User: The target is RumA, a bacterial protein: MSVSLIGRSGALAFIKAKRLRIPLFMERVSAGFPSPAQDYVEQTLDLNELCIKRPAATFFVRVEGDSMIDAGIHPDDILVVDRSVQAEHGDIVIAGIHGELTVKELQLRPCVMLIPRNQAYEPIHIPEGTELEIFGVVTNVVRNMRRKS

The starting design is a 74-residue minibinder: GKYYVLSLEYGDRLVELTFFARRQGDEAFEKAIRQAQERLGATLERSPDGKTVNATFPNGERMRATLEELDDNQ

A model of the two together, with the target as the first chain:
């Protein structure tokens, strides 16, 4: 998976990924006999098709913190964020607060709050009249691991 | 709240895709299976409960796809 770092804010690393693919196996090209390695084609599973609905509105964030662990978001996970989705109550969002970006659950009722999904962190209350900037809704999370046999 | 994890196991690797809506998890599950079968030539074996699919590729390699609903019950 080819990624490059664009920048950081808070516990979030903004990354650029051209294509999320899982290499599965090498398939021999129809040569009939064993031959040099260039006779094989790598077959892949395309995660972009599974994870991305609107590519032009989608960006990726690597999580470096643990404030959302109870929602299944762990350090080193990649968040798939869609800028075109209107944030609703209960959505996981990328929000701007005090000049930094953070990932939290958005509460709109009874009052506006940014809720960590980890009891070790305090909710952030957004007072009436305070600007809250939502940069996108987290639609899914990608975690890629090596299993131990 | 509820969330949905699609696990793709192959060789020594595990990829987990977490979705926050049931429909999105279901769609991703079916798309992964369709890619495996239609593009990659896999033979599929489905579990009795429908939550797991084992894919065997033409070269004998295997992938297991599982969709699971989880509840963080806070």
């Amino acid at each position: 998976m080819s990624v490059s770092l664009i920048g950081r804010s808070g516990a979030l690393a903004f990354i650029k990924a051209k294509r999320l693919r899982i290499p599965l196996f090498m398939e021999r090209v129809s040569a009939g006999f064993p031959s040099p390695a260039q006779d094989y084609v790598e077959q892949t599973l395309d995660l972009n098709e599974l994870c991305i609905k609107r590519p032009a509105a989608t960006f990726f964030v690597r999580v470096e913190g643990d404030s959302m662990i109870d929602a299944g978001i762990h350090p080193d996970d990649i968040l798939v964020v869609d800028r075109s989705v209107q944030a609703e109550h209960g959505d996981i969002v990328i929000a701007g607060i005090h000049g930094e970006l953070t990932v939290k659950e958005l509460q709109l009722r009874p009052c506006v709050m940014l809720i960590p999904r980890n009891q070790a962190y305090e909710p952030i209350h957004i007072p009436e009249g305070t600007e809250l900037e939502i940069f996108g809704v987290v639609t899914n999370v990608v975690r890629n691991m090596r299993r131990k046999s | 709240g509820k969330y949905y994890v699609l696990s793709l196991e192959y060789g020594d690797r595990l990829v987990e895709l977490t979705f926050f809506a049931r429909r999105q998890g279901d769609e991703a599950f079916e798309k992964a299976i369709r890619q495996a079968q239609e593009r990659l030539g896999a033979t599929l074996e489905r579990s009795p409960d429908g939550k797991t699919v084992n894919a065997t590729f033409p070269n004998g390699e295997r992938m297991r796809a599982t969709l699971e609903e989880l509840d963080d019950n806070q």

Where does it sit?

Reply: Its second strand pairs with the target strand running from Val141 to Met145. Its first helix lies against target residues 43–50, and nearby side chains reach target Ile22, Leu24 and Phe25. All structures and binding effects here are computed, and none has been tested experimentally. Each variant is compared with the template, the best design so far.

User: What does Leu14→Ile/Phe20→Met do?

Reply: Leu14, on the pairing strand, touches target Met145 and Arg147; Phe20, in the following loop, rests against target Ile73, Ile92, Thr139 and Val141. The variant is predicted to bind much worse. Ile14 keeps its contacts while Met20 makes no lasting ones, suggesting that this largely hydrophobic patch prefers a broad ring.

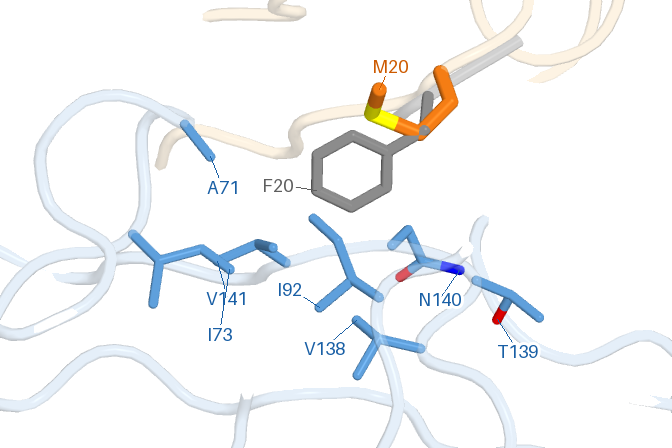
Phe20→Met near target Ile73, Ile92 and Val141, with the old side chain gray, the new orange and the target blue. Dashes in these pictures mark polar contacts in a single prediction; some don't hold up in repeat predictions, and the text doesn't count them.

User: And Tyr3→Leu/Glu16→Leu?

Reply: Tyr3, on the first strand, lies against target Ala71 and Gly72. Glu16 pairs its backbone with target Arg143 and also forms a salt bridge to it. Predicted binding is sharply reduced, with no reliable placement. Leucine cannot form that bridge, though either mutation could be responsible.

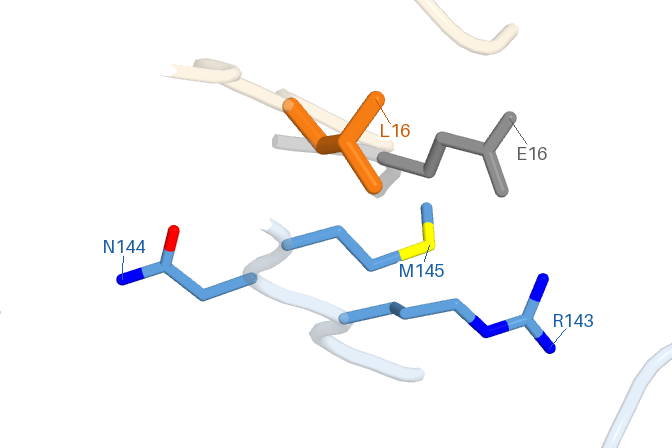
Glu16→Leu overlaid on the template's pose, by target Arg143 and Met145.

User: What about Leu8→Gln/Gln35→Arg?

Reply: Leu8 grazes target Ile22 and nearby leucines. Gln35, in the first helix, hydrogen-bonds to target Glu49 and the backbone of target Asp46. The predicted effect is strongly negative, and the binder's position becomes uncertain. Arginine may fit those bonds poorly, or Gln8 may disturb a hydrophobic spot.

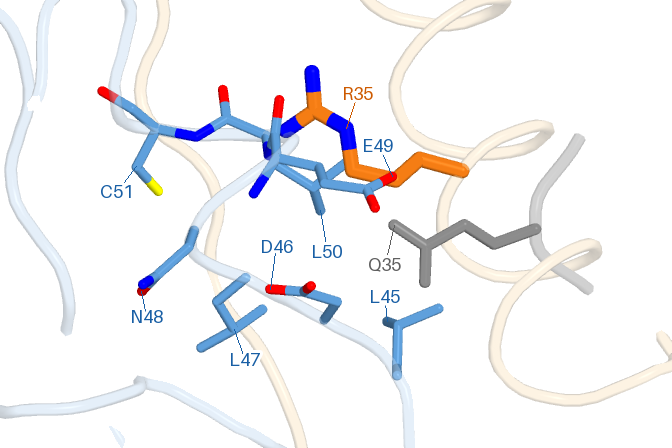
Gln35→Arg overlaid on the template's pose, by target Asp46 and Glu49.

User: Arg13→Glu/Lys31→Leu?

Reply: Arg13 sits near the like-charged target Arg146, and Lys31 only brushes target Glu49 and Leu50. The pair is predicted to weaken binding greatly, leaving no dependable pose. Removing a repulsion looks helpful, so the contacts don't explain this.

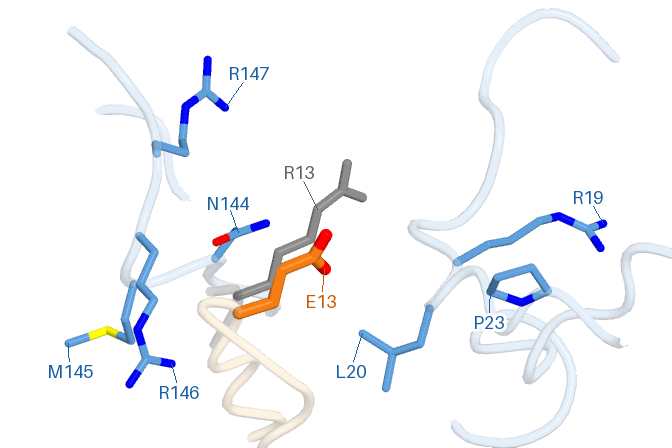
Arg13→Glu near target Arg146.

User: How does Phe57→Leu/Gln74→Lys fare?

Reply: Phe57, on the fourth strand, leans on target Leu24 and Phe25; the terminal Gln74 has no lasting contact. Predicted binding is greatly reduced, and the complex is poorly defined. Losing the ring's fit is the likelier cause.

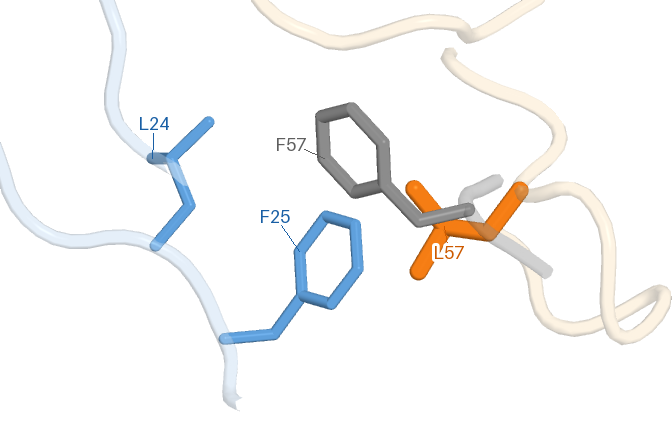
Phe57→Leu overlaid on the template's pose, by target Leu24 and Phe25.

User: What happens with Tyr3→Trp/Asp12→Glu/Leu14→Val/Glu16→Leu?

Reply: Tyr3 touches target Ala71 and Gly72, and Leu14 target Met145. Asp12 and Glu16 form salt bridges with target Arg146 and Arg143, respectively. This variant is predicted to bind far worse, with no settled placement. Losing Glu16's charge is again a suspect, but Tyr3 also changes both times.

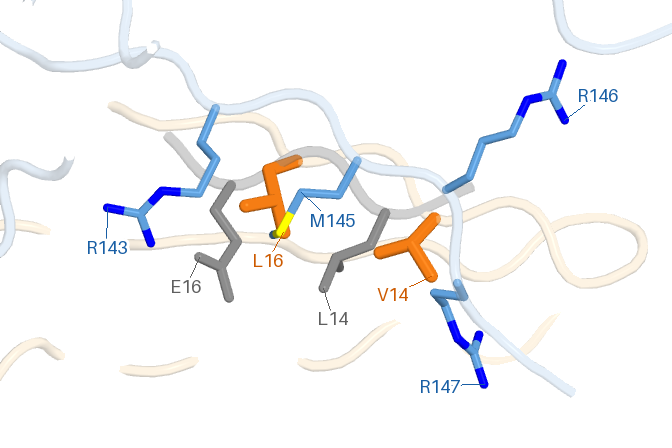
Glu16→Leu and Leu14→Val overlaid on the template's pose, by target Arg143, Met145 and Arg147.

User: And Val15→Thr/Phe57→Met?

Reply: Val15 touches target Ile22 and Asn144, while Phe57 meets target Leu24 and Phe25. The predicted effect is heavily negative, and no trustworthy pose emerges. Threonine brings a hydroxyl to a hydrophobic contact and methionine removes a ring; either might be costly.

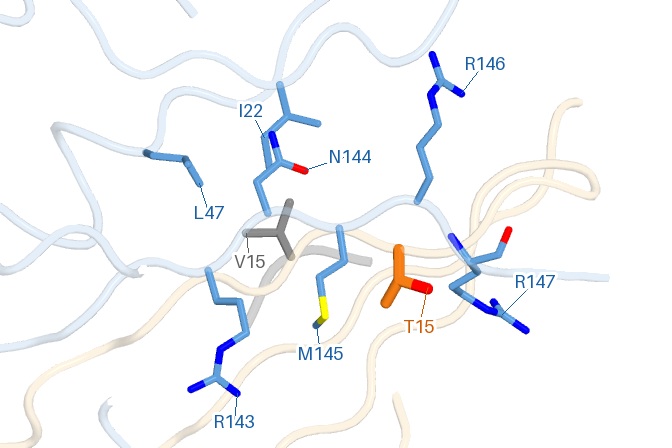
Val15→Thr overlaid on the template's pose, by target Ile22 and Asn144.

User: What about Arg13→Gly/Gln35→Leu?

Reply: Arg13 neighbors target Arg146, and Gln35 hydrogen-bonds to target Asp46 and Glu49. The variant is predicted to bind much worse and cannot be placed reliably. Leucine's side chain cannot make those bonds, and glycine may loosen the pairing strand.

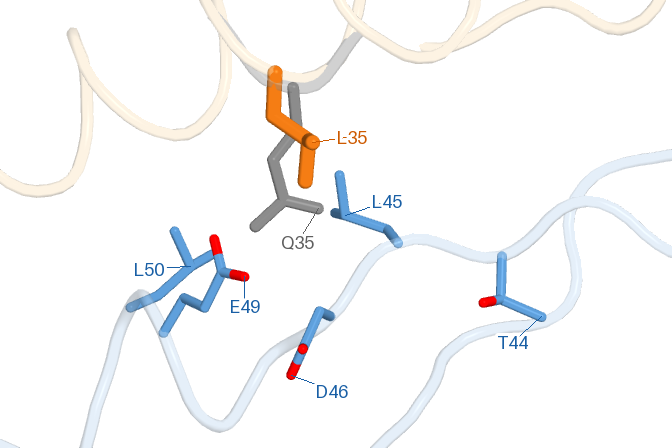
Gln35→Leu overlaid on the template's pose, by target Asp46 and Glu49.

User: Glu9→Asp/Phe57→Trp?

Reply: Glu9 forms a salt bridge with target Arg147, and Phe57 rests on target Leu24 and Phe25. Predicted binding is steeply reduced, with the pose unresolved. Aspartate may fall short of the arginine. With leucine, methionine and tryptophan all in weaker variants, position 57 may need phenylalanine's particular shape.

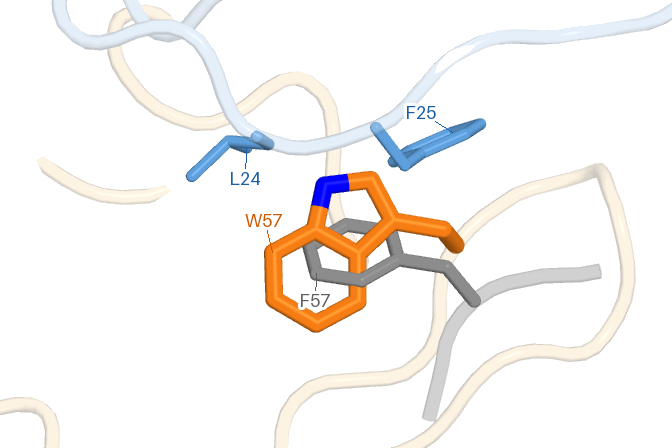
Phe57→Trp overlaid on the template's pose, by target Leu24 and Phe25.

User: What does Gly1→Ser/Asp12→Glu/Leu14→Val/Glu61→Arg do?

Reply: Gly1 grazes target Arg117, Asp12 bridges to target Arg146, Leu14 touches target Met145 and Arg147, and Glu61 has no steady partner. The variant is predicted to bind better and becomes the template. Ser1 hydrogen-bonds to target Arg117, Val14 preserves leucine's contacts, and Arg61 stays free of the target. Glu12 keeps the backbone bond to target Arg147 but lacks the salt bridge in this model. The new hydrogen bond or valine's preference for strands may help, though no mutation can be credited alone.

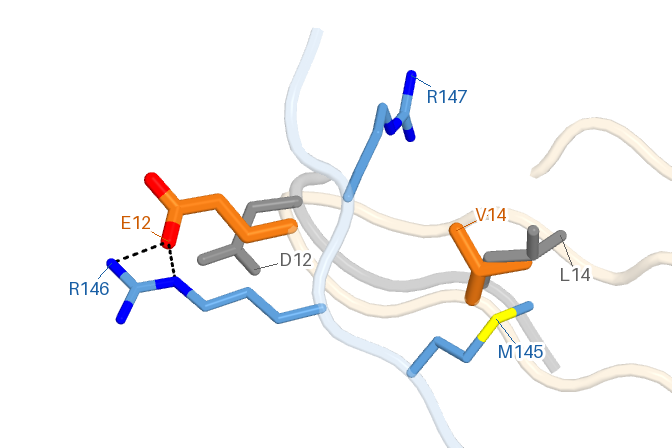
Leu14→Val and Asp12→Glu beside target Met145, Arg146 and Arg147.

User: And Glu16→Gln/Gln74→Lys?

Reply: Glu16 bridges to target Arg143, whereas Gln74 holds nothing steadily. The pair is predicted to weaken binding severely, and the placement becomes unreliable. Glutamine keeps the shape without the charge, pointing to the salt bridge, although Lys74 cannot be cleared.

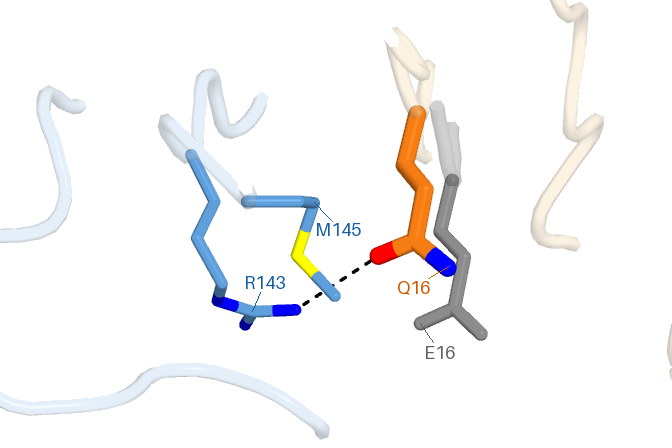
Glu16→Gln beside target Arg143 and Met145.

User: How about Val15→His/Arg39→Glu?

Reply: Val15 touches target Ile22, and Arg39, in the first helix, forms a salt bridge with target Glu49. The predicted effect is strongly negative. His15 retains its contact and adds a hydrogen bond to target Asn144, but Glu39 loses hold of the target. Reversing the charge beside an acid probably outweighs that gain.

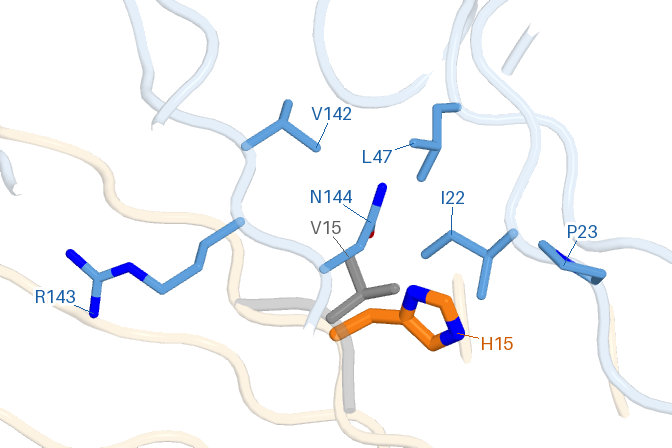
Val15→His beside target Ile22 and Asn144.

User: Arg13→Glu/Arg39→Gln?

Reply: Arg13 now just skims target Ile22, Pro23 and Met145, while Arg39 pairs with target Glu49. Predicted binding is much reduced. Glu13 gains a salt bridge to target Arg146, but Gln39 scarcely reaches target Glu49, and Phe57 slips off target Phe25. One salt bridge apparently cannot stand in for another.

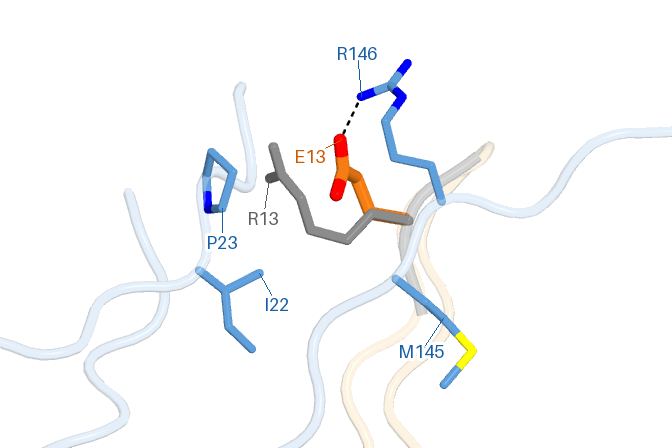
Arg13→Glu near target Ile22 and Arg146.

User: What about Asp26→Glu/Asp72→Pro?

Reply: Asp26, in the first helix, has no lasting target contact. Asp72, in the tail, touches target Asp70 and bridges to target Arg117. The pair is predicted to strengthen binding and is carried forward as the template. Pro72 stays against target Asp70 without the bridge, and Glu26 gains no partner. The contacts don't explain the gain; proline might stiffen the tail, or glutamate stabilize the helix.

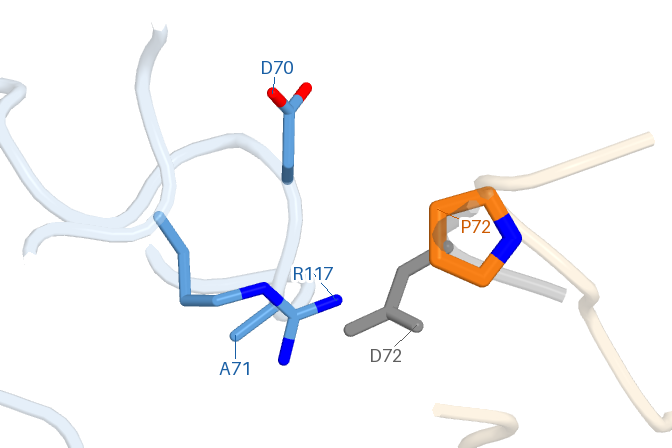
Asp72→Pro beside target Asp70 and Arg117.

User: And Arg13→Phe/Leu40→Met?

Reply: In this template Arg13 lies against target Ile22, and Leu40 against target Gln43, Thr44 and Leu45. The variant is predicted to bind far worse. Phe13 leaves target Ile22, and Met40 no longer reaches target Leu45. Thinner hydrophobic packing at both spots is a plausible cause.

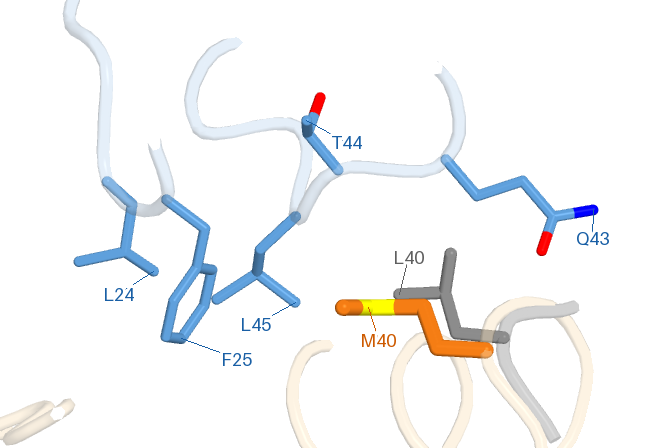
Leu40→Met beside target Gln43, Thr44 and Leu45.

User: What happens with Glu12→Lys/Glu16→Asp/Phe20→Val/Ala32→Glu?

Reply: Glu12 bridges to target Arg146 in this template, and Glu16 to target Arg143. Phe20 covers the patch around target Ile92, and Ala32 meets target Leu50. Predicted binding is drastically reduced, with no credible pose. Any could contribute: lysine faces arginines, aspartate has less reach, valine covers less, and glutamate puts charge against a leucine.

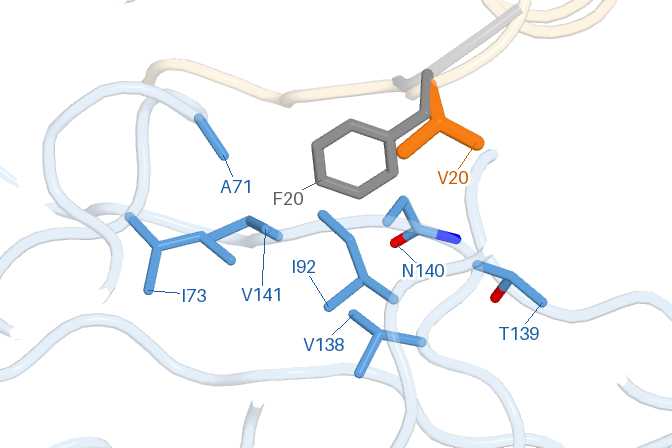
Phe20→Val overlaid on the template's pose, by target Ile73, Ile92 and Val141.

User: Leu17→Phe/Asn59→Tyr?

Reply: Leu17, on the pairing strand, nestles against target Leu50, Cys51 and Val142; Asn59, in a loop, touches target Phe25. The predicted effect is sharply negative. Both rings keep those contacts, and Phe17 adds target Ile22 and Leu47. However, Leu8 and Leu40 lose contacts and Tyr10 loses its hydrogen bond to the backbone of target Leu24, suggesting that the added bulk displaces neighbors.

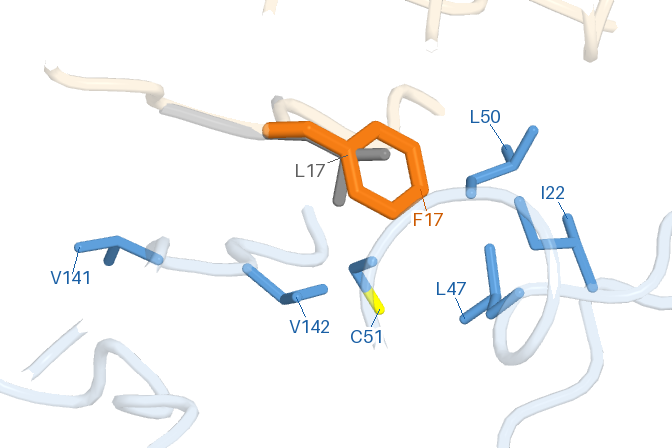
Leu17→Phe among target Ile22, Leu47, Leu50 and Val142.

User: How does Arg13→Leu/Glu16→Leu fare?

Reply: Arg13 touches target Ile22, and Glu16 bridges to target Arg143. The pair is predicted to weaken binding greatly, and the binder's location is uncertain. This time Tyr3 is intact, adding to the suspicion that Glu16 matters.

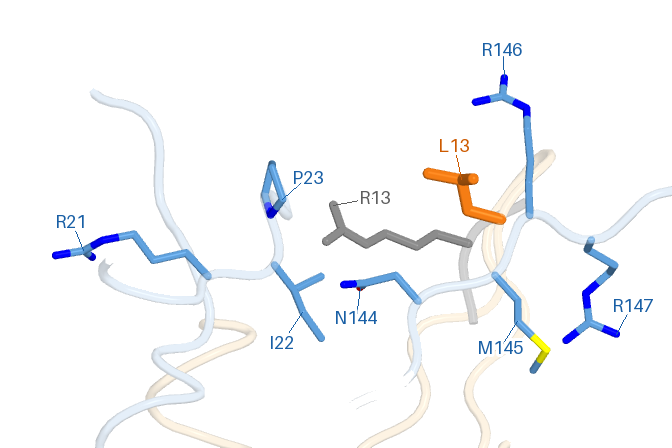
Arg13→Leu overlaid on the template's pose, by target Ile22 and Pro23.

User: And Tyr3→Arg/Val5→Leu/Arg13→Tyr/Pro72→Asp?

Reply: Tyr3 touches target Ala71 and Gly72, Val5 nothing steadily, Arg13 target Ile22, and Pro72 target Asp70. The variant is predicted to bind worse. Tyr13 adds target Pro23, Asp72 recovers the bridge to target Arg117, and Leu5 remains unengaged. Arg3 loses target Gly72, and Phe20 loses target Ile73. Poorer packing along that target loop may outweigh the gains.

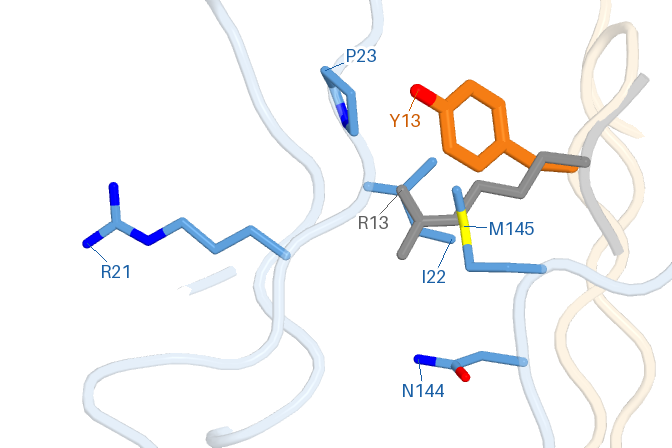
Arg13→Tyr beside target Ile22 and Pro23.

User: Which design comes out best?

Reply: The one carrying Gly1→Ser/Asp12→Glu/Leu14→Val/Asp26→Glu/Glu61→Arg/Asp72→Pro. It is predicted to bind far better than the start, with a confidently modeled interface.

Its sequence is: SKYYVLSLEYGERVVELTFFARRQGEEAFEKAIRQAQERLGATLERSPDGKTVNATFPNGRRMRATLEELDPNQ

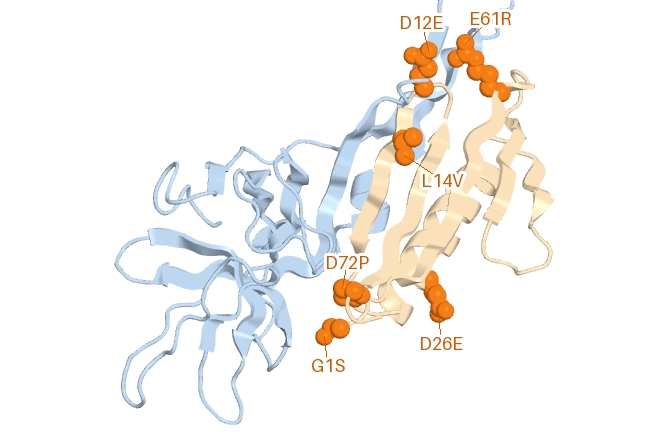
The final complex, with the target pale blue, the binder pale orange and the side chains that differ from the start as orange spheres.

User: What does this target want from a binder?

Reply: The predictions favor a strand paired with the target's backbone through binder positions 12, 14, 16 and 18, with acids facing the target's arginines. Glu16 opposite target Arg143 is the clearest case, supported by Glu9 and Glu12 near target Arg147 and Arg146. On the helix, they favor Gln35 for hydrogen bonds and a positive Arg39 opposite target Glu49.

Hydrophobic fit appears to matter more than size: phenylalanine at 20 by target Ile92 and at 57 by target Leu24 and Phe25, compact Val14, Val15 and Leu17 along the strand, Leu40 on the helix, and Tyr3 against the target loop.

They argue against neutralizing positions 16 or 39, replacing either phenylalanine, or enlarging 17 and 59 together. Every variant that replaces Arg13 also falls behind, for reasons its contacts leave unclear. Since mutations always come in groups, these preferences are inferences, and a new contact is no guarantee of better predicted binding.